# Reading a minibinder's interface with polyamine aminopropyltransferase

Our target is a polyamine aminopropyltransferase from Clostridia, possibly just one domain of it, and our binder is a 66-residue miniprotein. Every structure and outcome here is a computed prediction, and none has been checked by experiment.

Target sequence: MSIWYVEEETPGYRLHWKVKKVLYEQQTKYQRLQVLELEDYGRALILDSAIQITEKDEFIYNEMISHIPLLTHPSPKRVLIIGGGDGGAAREVLKHKEVEEVHLVEIDRDVIDAVCKFFPESASVFDNPRLKLFIQDGLEFIKSKKEEYDVIIVDSSDPIGPAVAV

Starting binder: RPTLSPDERRAYNAAVEAARALIASPESSLPLRLIEGGIRVDIRFRVARRSGRPVLAIQMKYLPPR

The predicted pose of the binder on its target:
């Protein structure tokens, strides 16, 4: 007998993920948080029924969302990441030596804590001296700070959008 | 970490070239829809100018398979 996690992408489209083990479940102040071990994708972080990352393929999203703006900007020194509590985007941004400081703003500390517990390779980014973590609402954070950053990465399912950040 | 397949590398490079074209047109704010080599993403990219320097904002979302 197989256990499957079913992720509804649209009312007419579902993804089915074969589950090896349920590792963790929590209702945070903000969302339902789950960690599953999938058959062919390693561990998955799930927020409000949407898979945020899997160990096997998270690098695709996190490399693209980070390197596209950093390879495009002529002098990217200060970077803001809104959301991204899994640490993947910050990991990729920090590969750029010209980046002097990365601010990561995540509203839900329980996301950070779960990542530290279940995704230790990703969590190592939080020990990087160029990274500063803020537990705050991303929209409120950027209202007075837009002029402090060269690149702003909106790594959140919230409807903030890049127009609000600039 | 697995290396990108040739198709994935082409998709990644196409995304970078498209973003560079948007920066060359200041105050441009165009969505990029990248469908290349099995990678299907919608990229929302904004450029603003602050004291003559660009400020780049990005958000990205996977598209459903087709």

How does the starting design sit? Its third strand pairs with a target strand, binder Leu56 and Ile58 making backbone hydrogen bonds to target Asp150, Ile152 and Val154. The binder's first helix lies along the target helix running from Glu63 to Thr72, and its N-terminal loop reaches target Phe59. Each round mutates the working design, meaning the best one so far. Mutations always refer to the binder.

## Round 1

Are V16A, A19I, I23F and Q59N together likely to make the binder stickier? No, likely far less sticky, and no reliable bound structure emerges.

The first three reshape the helix face opposite target Ile68 and Thr72. The fourth shortens binder Gln59, which hydrogen-bonds to the backbone of target Ser156. Crowding or lost reach could be responsible, but we cannot separate them.

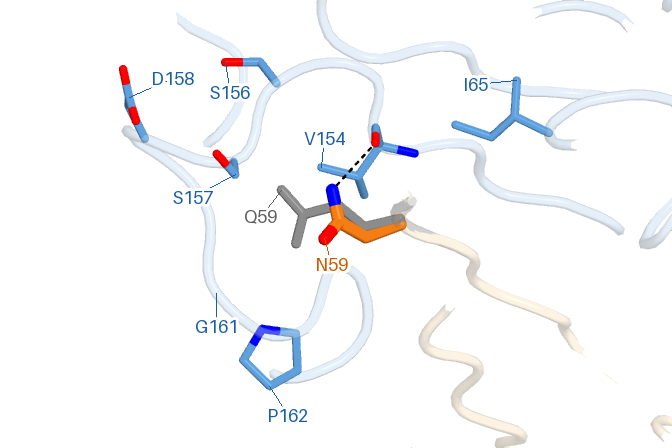
Q59N near target Val154, Ser156 and Pro162, with the old side chain gray, the new one orange and target residues blue. In every panel, a dashed line is a polar contact in that particular model; the text follows the consensus of the predictions, so the two can differ.

## Round 2

Is the set L34F, I43Q, A48I and Y62H a predicted upgrade? No, it is a steep downgrade, with no dependable docking.

Binder Leu34 and Ile43 only graze the target, so changing them may disturb the binder's own fold. Ala48 and Tyr62 rest against target Val166 and Tyr61, respectively. No one mutation can be blamed.

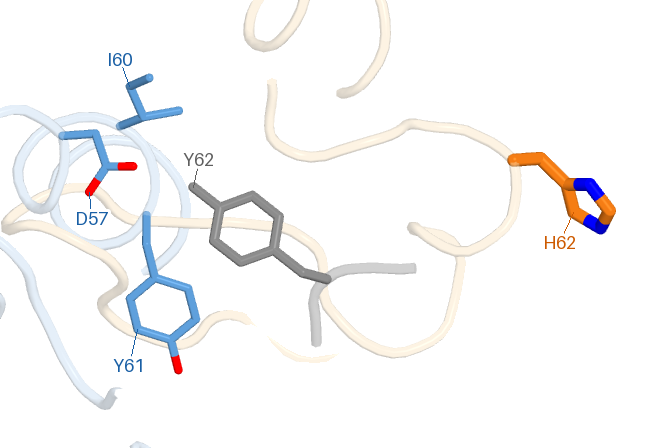
Y62H near target Asp57, Ile60 and Tyr61, with the variant laid onto the earlier design's pose.

## Round 3

Would R1H, R50V, Q59L and P65F make modelled binding worse or better? Much worse, and the binder's placement becomes uncertain.

Two arginines go, and a bulky ring replaces the binder proline beside target Tyr13. Leucine at binder position 59 cannot make a side-chain hydrogen bond to target Ser156, though that is only one possible cause.

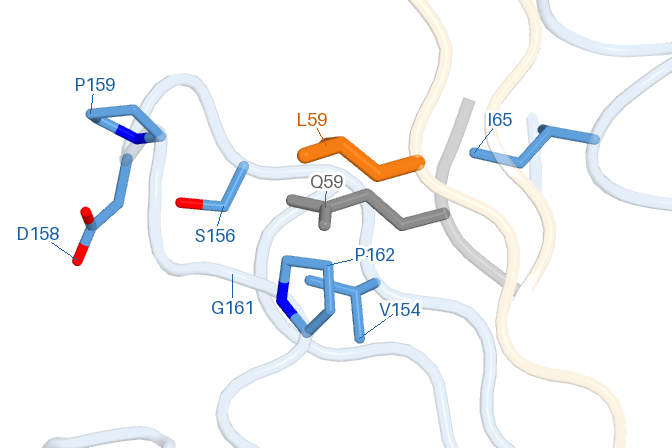
Q59L near target Val154, Ser156 and Pro162.

## Round 4

Is predicted binding better after I58W, or not? It is worse.

Binder Ile58 nestles among target Ile65, Ile68, Pro69 and Ile153. Tryptophan keeps the strand pairing but loses Ile153, and the whole binder shifts, giving up contacts with target Phe59, Met64 and His73. The ring is probably too large for this hydrophobic site.

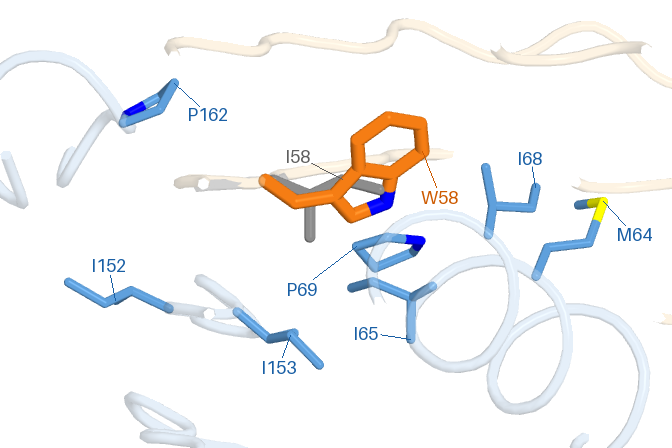
I58W among target Ile65, Ile68, Pro69 and Ile153.

## Round 5

Does P2R weaken or strengthen the predicted grip? Neither, it is essentially unchanged.

Arginine keeps the N-terminal loop's contact with target Phe59 and adds a hydrogen bond to the backbone of target Lys56. Such an exposed bond competes with water and may be worth little. The working design keeps its proline.

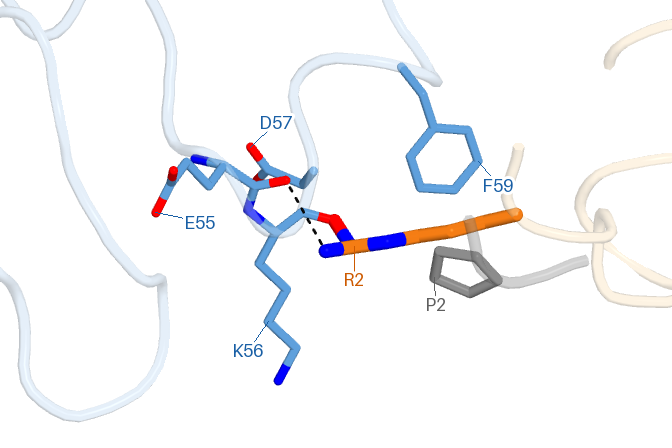
P2R beside target Lys56 and Phe59.

## Round 6

Is R50N likely to make the binder stickier? No, likely about the same, so it is set aside.

Binder Arg50, on the second strand, only brushes target Glu147, whereas asparagine hydrogen-bonds to that residue's backbone. Elsewhere, helix contacts appear while others with target Phe59, Pro162 and Val166 disappear, plausibly an even trade.

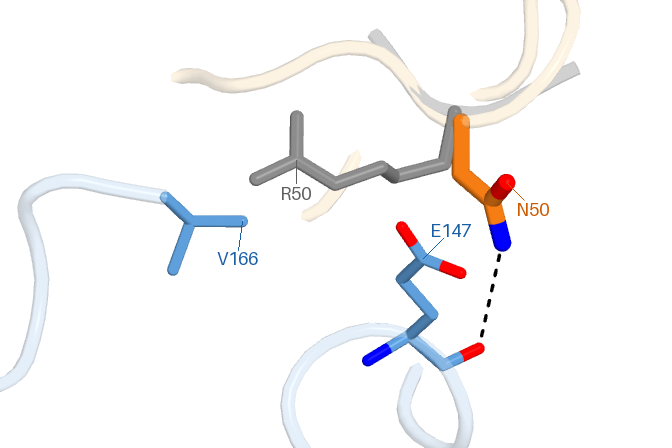
R50N near target Glu147 and Val166.

## Round 7

Do I23S, I43R, A48V and R53S add up to a predicted upgrade? No, a severe downgrade, without a convincing complex.

Serines replace binder Ile23, which touches target Thr72, and Arg53, which forms a salt bridge with target Asp150. Position 43 gains a charge near target Ile68, and position 48 gains bulk by target Val166. Any of these could contribute.

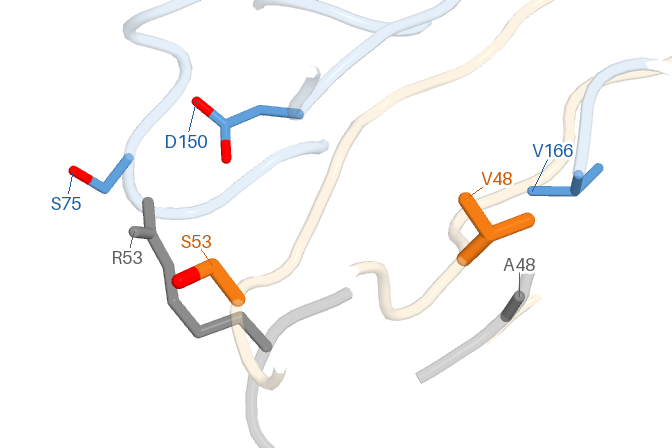
R53S and A48V near target Asp150 and Val166, with the variant laid onto the earlier design's pose.

## Round 8

Would P2R, L4Y, Y12F and P64R leave predicted binding worse or better? Better, and all four enter the working design.

Binder Tyr4 keeps leucine's contact with target Phe59, reaches Ile60 and hydrogen-bonds to Glu63. Phe12, lacking tyrosine's hydroxyl, trades target Glu63 for the nonpolar Ile68 and Leu71 while holding Met64 and His67. Arg64 forms a salt bridge with target Asp57. Arg2 makes only glancing contact and was neutral alone, so the gain probably lies among the other three.

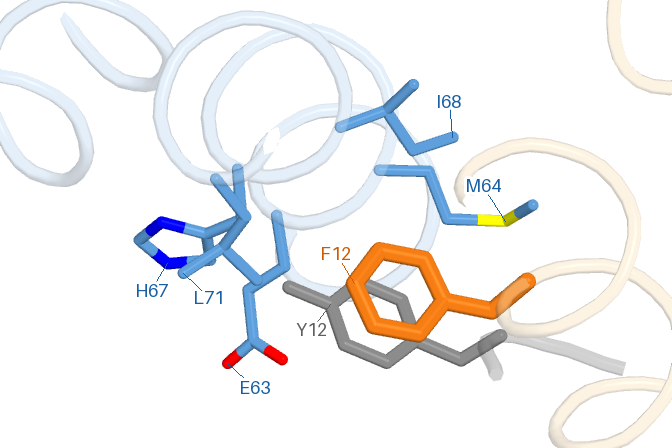
Y12F beside target Met64, His67, Ile68 and Leu71.

## Round 9

Is modelled binding better after R2Y? No, it is worse, and Arg2 stays.

Tyrosine settles against target Phe59, which arginine merely skimmed along with Lys56 and Ile60. The contacts do not explain the drop, a reminder that closer contact need not be an improvement.

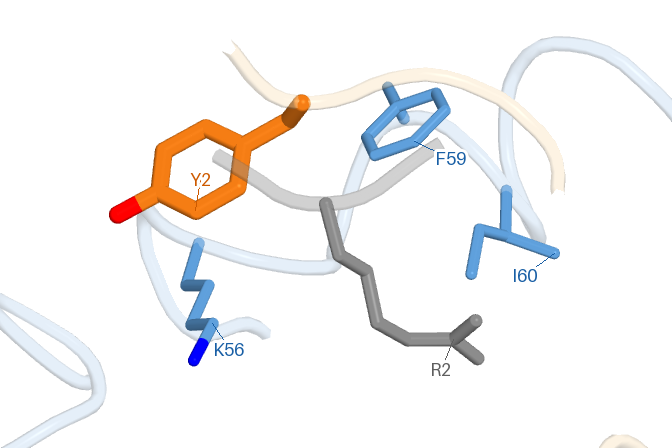
R2Y near target Lys56, Phe59 and Ile60.

## Round 10

Do A19H, I58F, Q59I and R64E weaken or strengthen the expected grip? They weaken it greatly, leaving no trustworthy binding geometry.

Larger rings replace binder Ala19, against target Thr72, and Ile58, where tryptophan already fared poorly. Position 59 loses its hydrogen-bonding amide, and position 64 turns negative beside target Asp57. Each is a plausible liability, but none is isolated here.

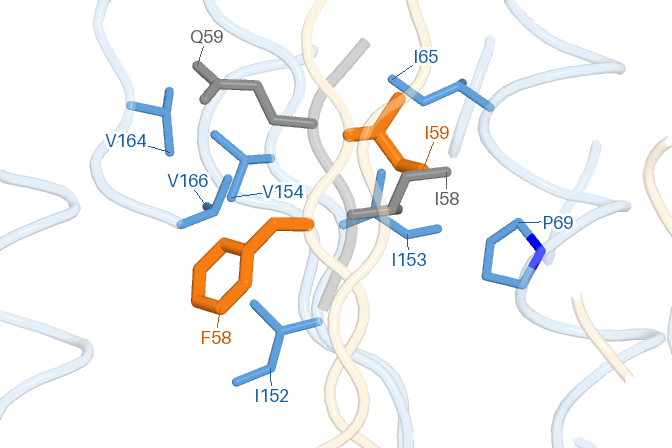
I58F and Q59I near target Ile65, Pro69, Ile153 and Val154.

## Round 11

Is A57V likely to make the binder stickier? No, likely unchanged, and alanine is retained.

On the pairing strand, alanine touches target Pro162, while valine reaches Ile152 and Val164. Binder Arg44 and Arg46 also let go of Pro162, so the extra bulk seems to move contacts around without a net benefit.

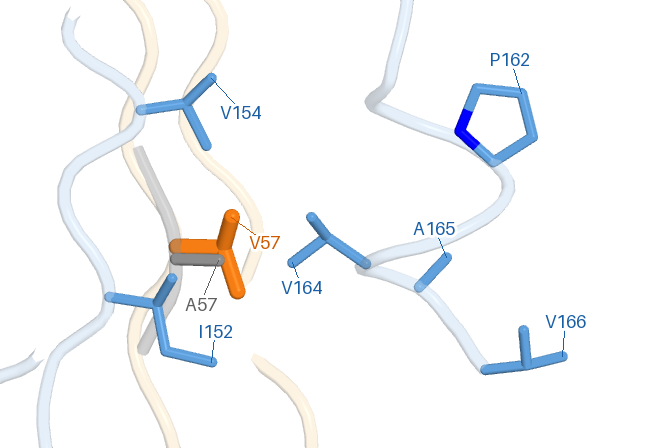
A57V near target Ile152, Pro162 and Val164.

## Round 12

Are R44M, R53K, L56F and R64E a predicted upgrade? No, a downgrade.

Binder Met44 still meets target Pro162, Lys53 preserves the salt bridge to Asp150, and Phe56 keeps the strand pairing while adding Val151. Glu64, however, loses the salt bridge to target Asp57 and touches Thr10. That charge reversal is the leading suspect, though it is not tested alone.

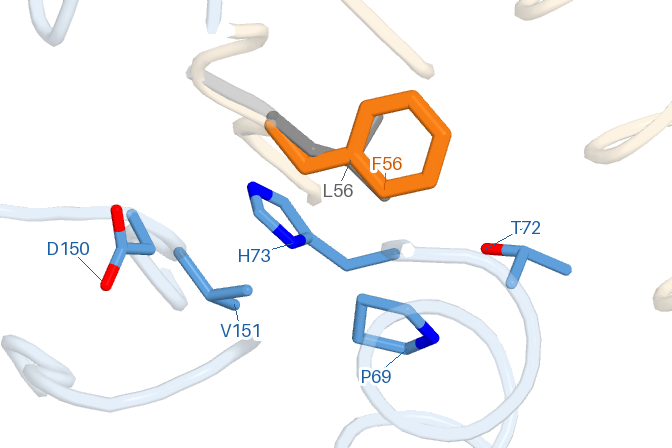
L56F among target Pro69, Thr72, His73 and Val151.

## Round 13

Would V16L make computed binding worse or better? Better, and it joins the working design.

Valine on the binder's first helix touches target Ile68, and the longer leucine reaches Leu71 as well. It probably covers this hydrophobic patch more fully, and leucine also suits a helix better than valine does.

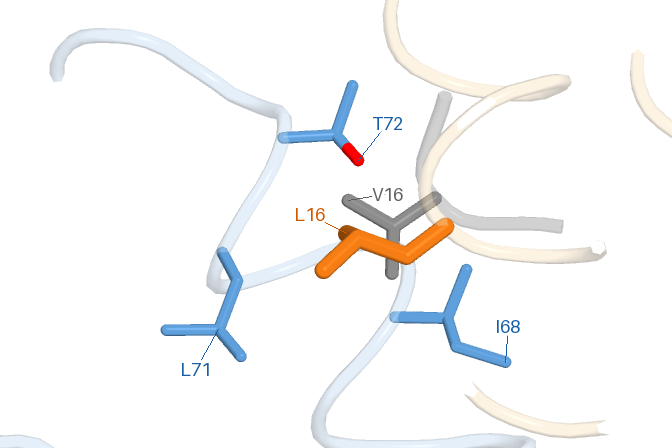
V16L beside target Ile68, Leu71 and Thr72.

## Round 14

Is predicted binding better after F45Y? No better and no worse, so phenylalanine remains.

Either ring on the binder's second strand leans against target Ile68, and the added hydroxyl finds no evident target partner. New contacts with target Glu147 may be offset by binder Ala15 leaving Ile68.

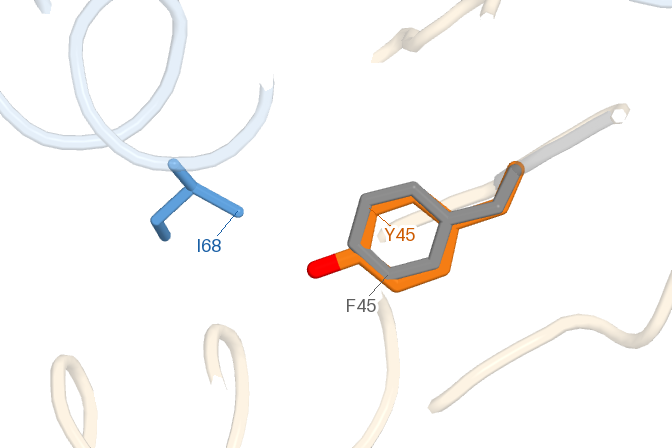
F45Y beside target Ile68.

## Round 15

Do R20L, F45V, P54R and R66Y weaken or strengthen the modelled grip? They weaken it.

Binder Leu20 cannot make arginine's hydrogen bond to the backbone of target Leu71, and Val45 falls short of Ile68. Arg54 keeps a backbone bond to target His73 but loses proline's snug fit against His73 and Pro74. Position 66 scarcely reaches target Tyr13 either way. The losses may well add up.

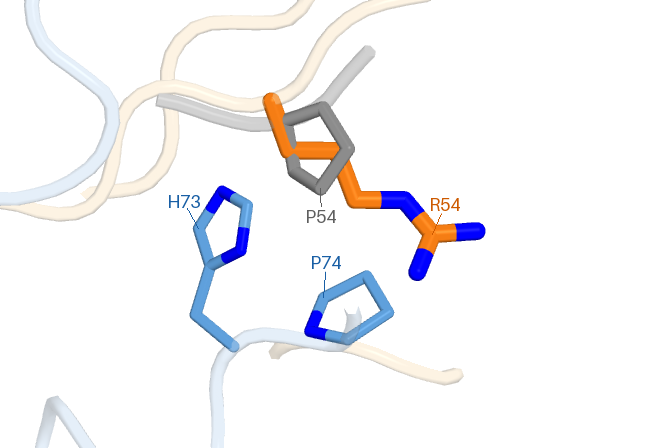
P54R beside target His73 and Pro74.

## Round 16

Is L56K likely to make the binder stickier? No, likely far less sticky, with no credible bound arrangement.

Binder Leu56 sits against target Pro69 and Thr72 while its backbone pairs with Asp150 and Ile152. Lysine would bring a charge into this sheltered spot, where losing water is costly. Since phenylalanine preserved the pairing earlier, charge seems a likelier problem than size.

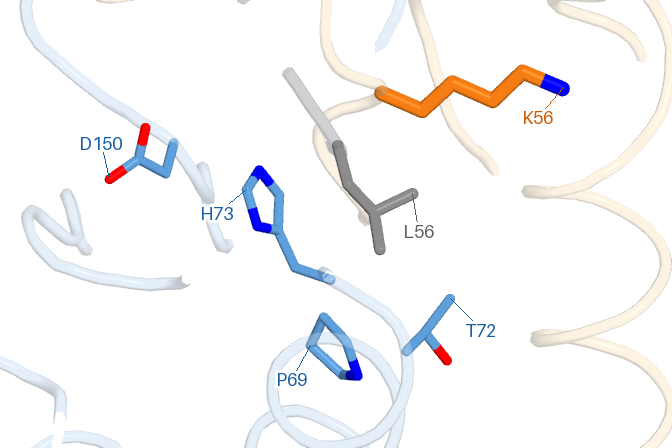
L56K near target Pro69, Thr72 and Asp150, with the variant laid onto the earlier design's pose.

## Round 17

Is A48G a predicted upgrade? Yes, and the working design adopts it.

Removing the methyl group leaves only a faint contact with target Val166. Binder Arg46 gains a hydrogen bond to the backbone of target Gly161, while several contacts with Pro162 vanish. Glycine may give this target loop room to settle, but the contacts do not clearly account for the gain.

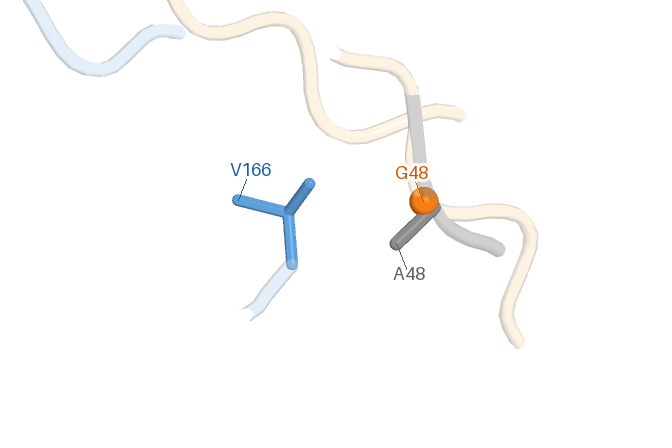
A48G beside target Val166.

## Round 18

Would R1A make predicted binding worse or better? Worse, so Arg1 is kept.

Binder Arg1 began near the like-charged target Arg91, but in the working design it lies against Phe59 and forms a salt bridge with Glu63. Alanine makes no lasting target contact, which probably explains the loss.

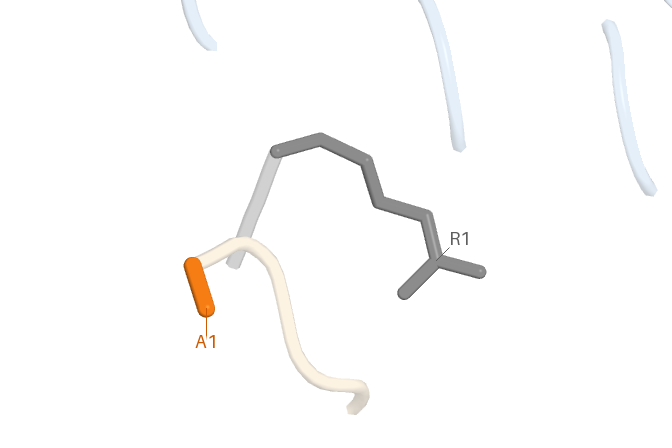
R1A, with the old binder laid onto the new pose and no target residue close enough to draw.

## What this target wants

The best design is the one from round 17, carrying P2R, L4Y, Y12F, V16L, A48G and P64R. Its predicted binding is far better than the starting design's, and its interface is modelled with confidence.

Final binder: RRTYSPDERRAFNAALEAARALIASPESSLPLRLIEGGIRVDIRFRVGRRSGRPVLAIQMKYLRPR

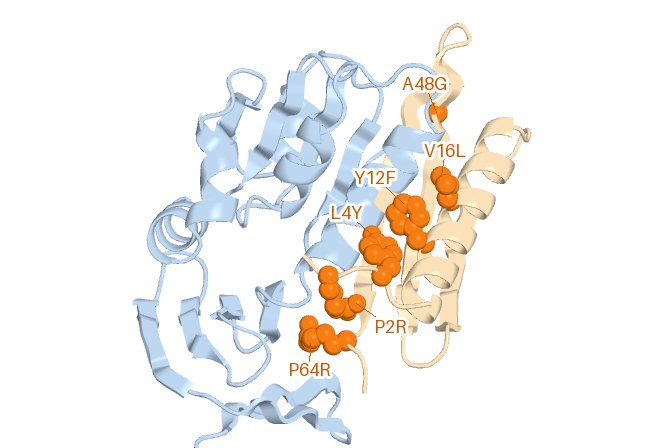
The final complex, with the target pale blue, the binder pale orange and side chains that differ from the start as orange spheres.

The predictions favor a binder that pairs with the target's strand from Asp150 to Val154, with medium-sized hydrophobic side chains at binder positions 56 and 58. Beside that strand, they favor nonpolar cover for target Met64, Ile68 and Leu71, supplied by binder Phe12, Leu16 and Phe45. At position 48, glycine is preferred to alanine.

Around the rim, the favored design answers target acids with arginines: binder Arg1 meets Glu63, Arg53 meets Glu148 and Asp150, and Arg64 now meets Glu9 in place of Asp57. Binder Tyr4, Arg20 and Gln59 add hydrogen bonds. Among these rim residues, only Arg1 was tested alone.

The predictions argue against lysine at binder position 56, tryptophan at 58, tyrosine at 2 and trimming Arg1 to alanine. Less certainly, because these changes came in groups, they discourage a negative charge at 64 and replacing Gln59.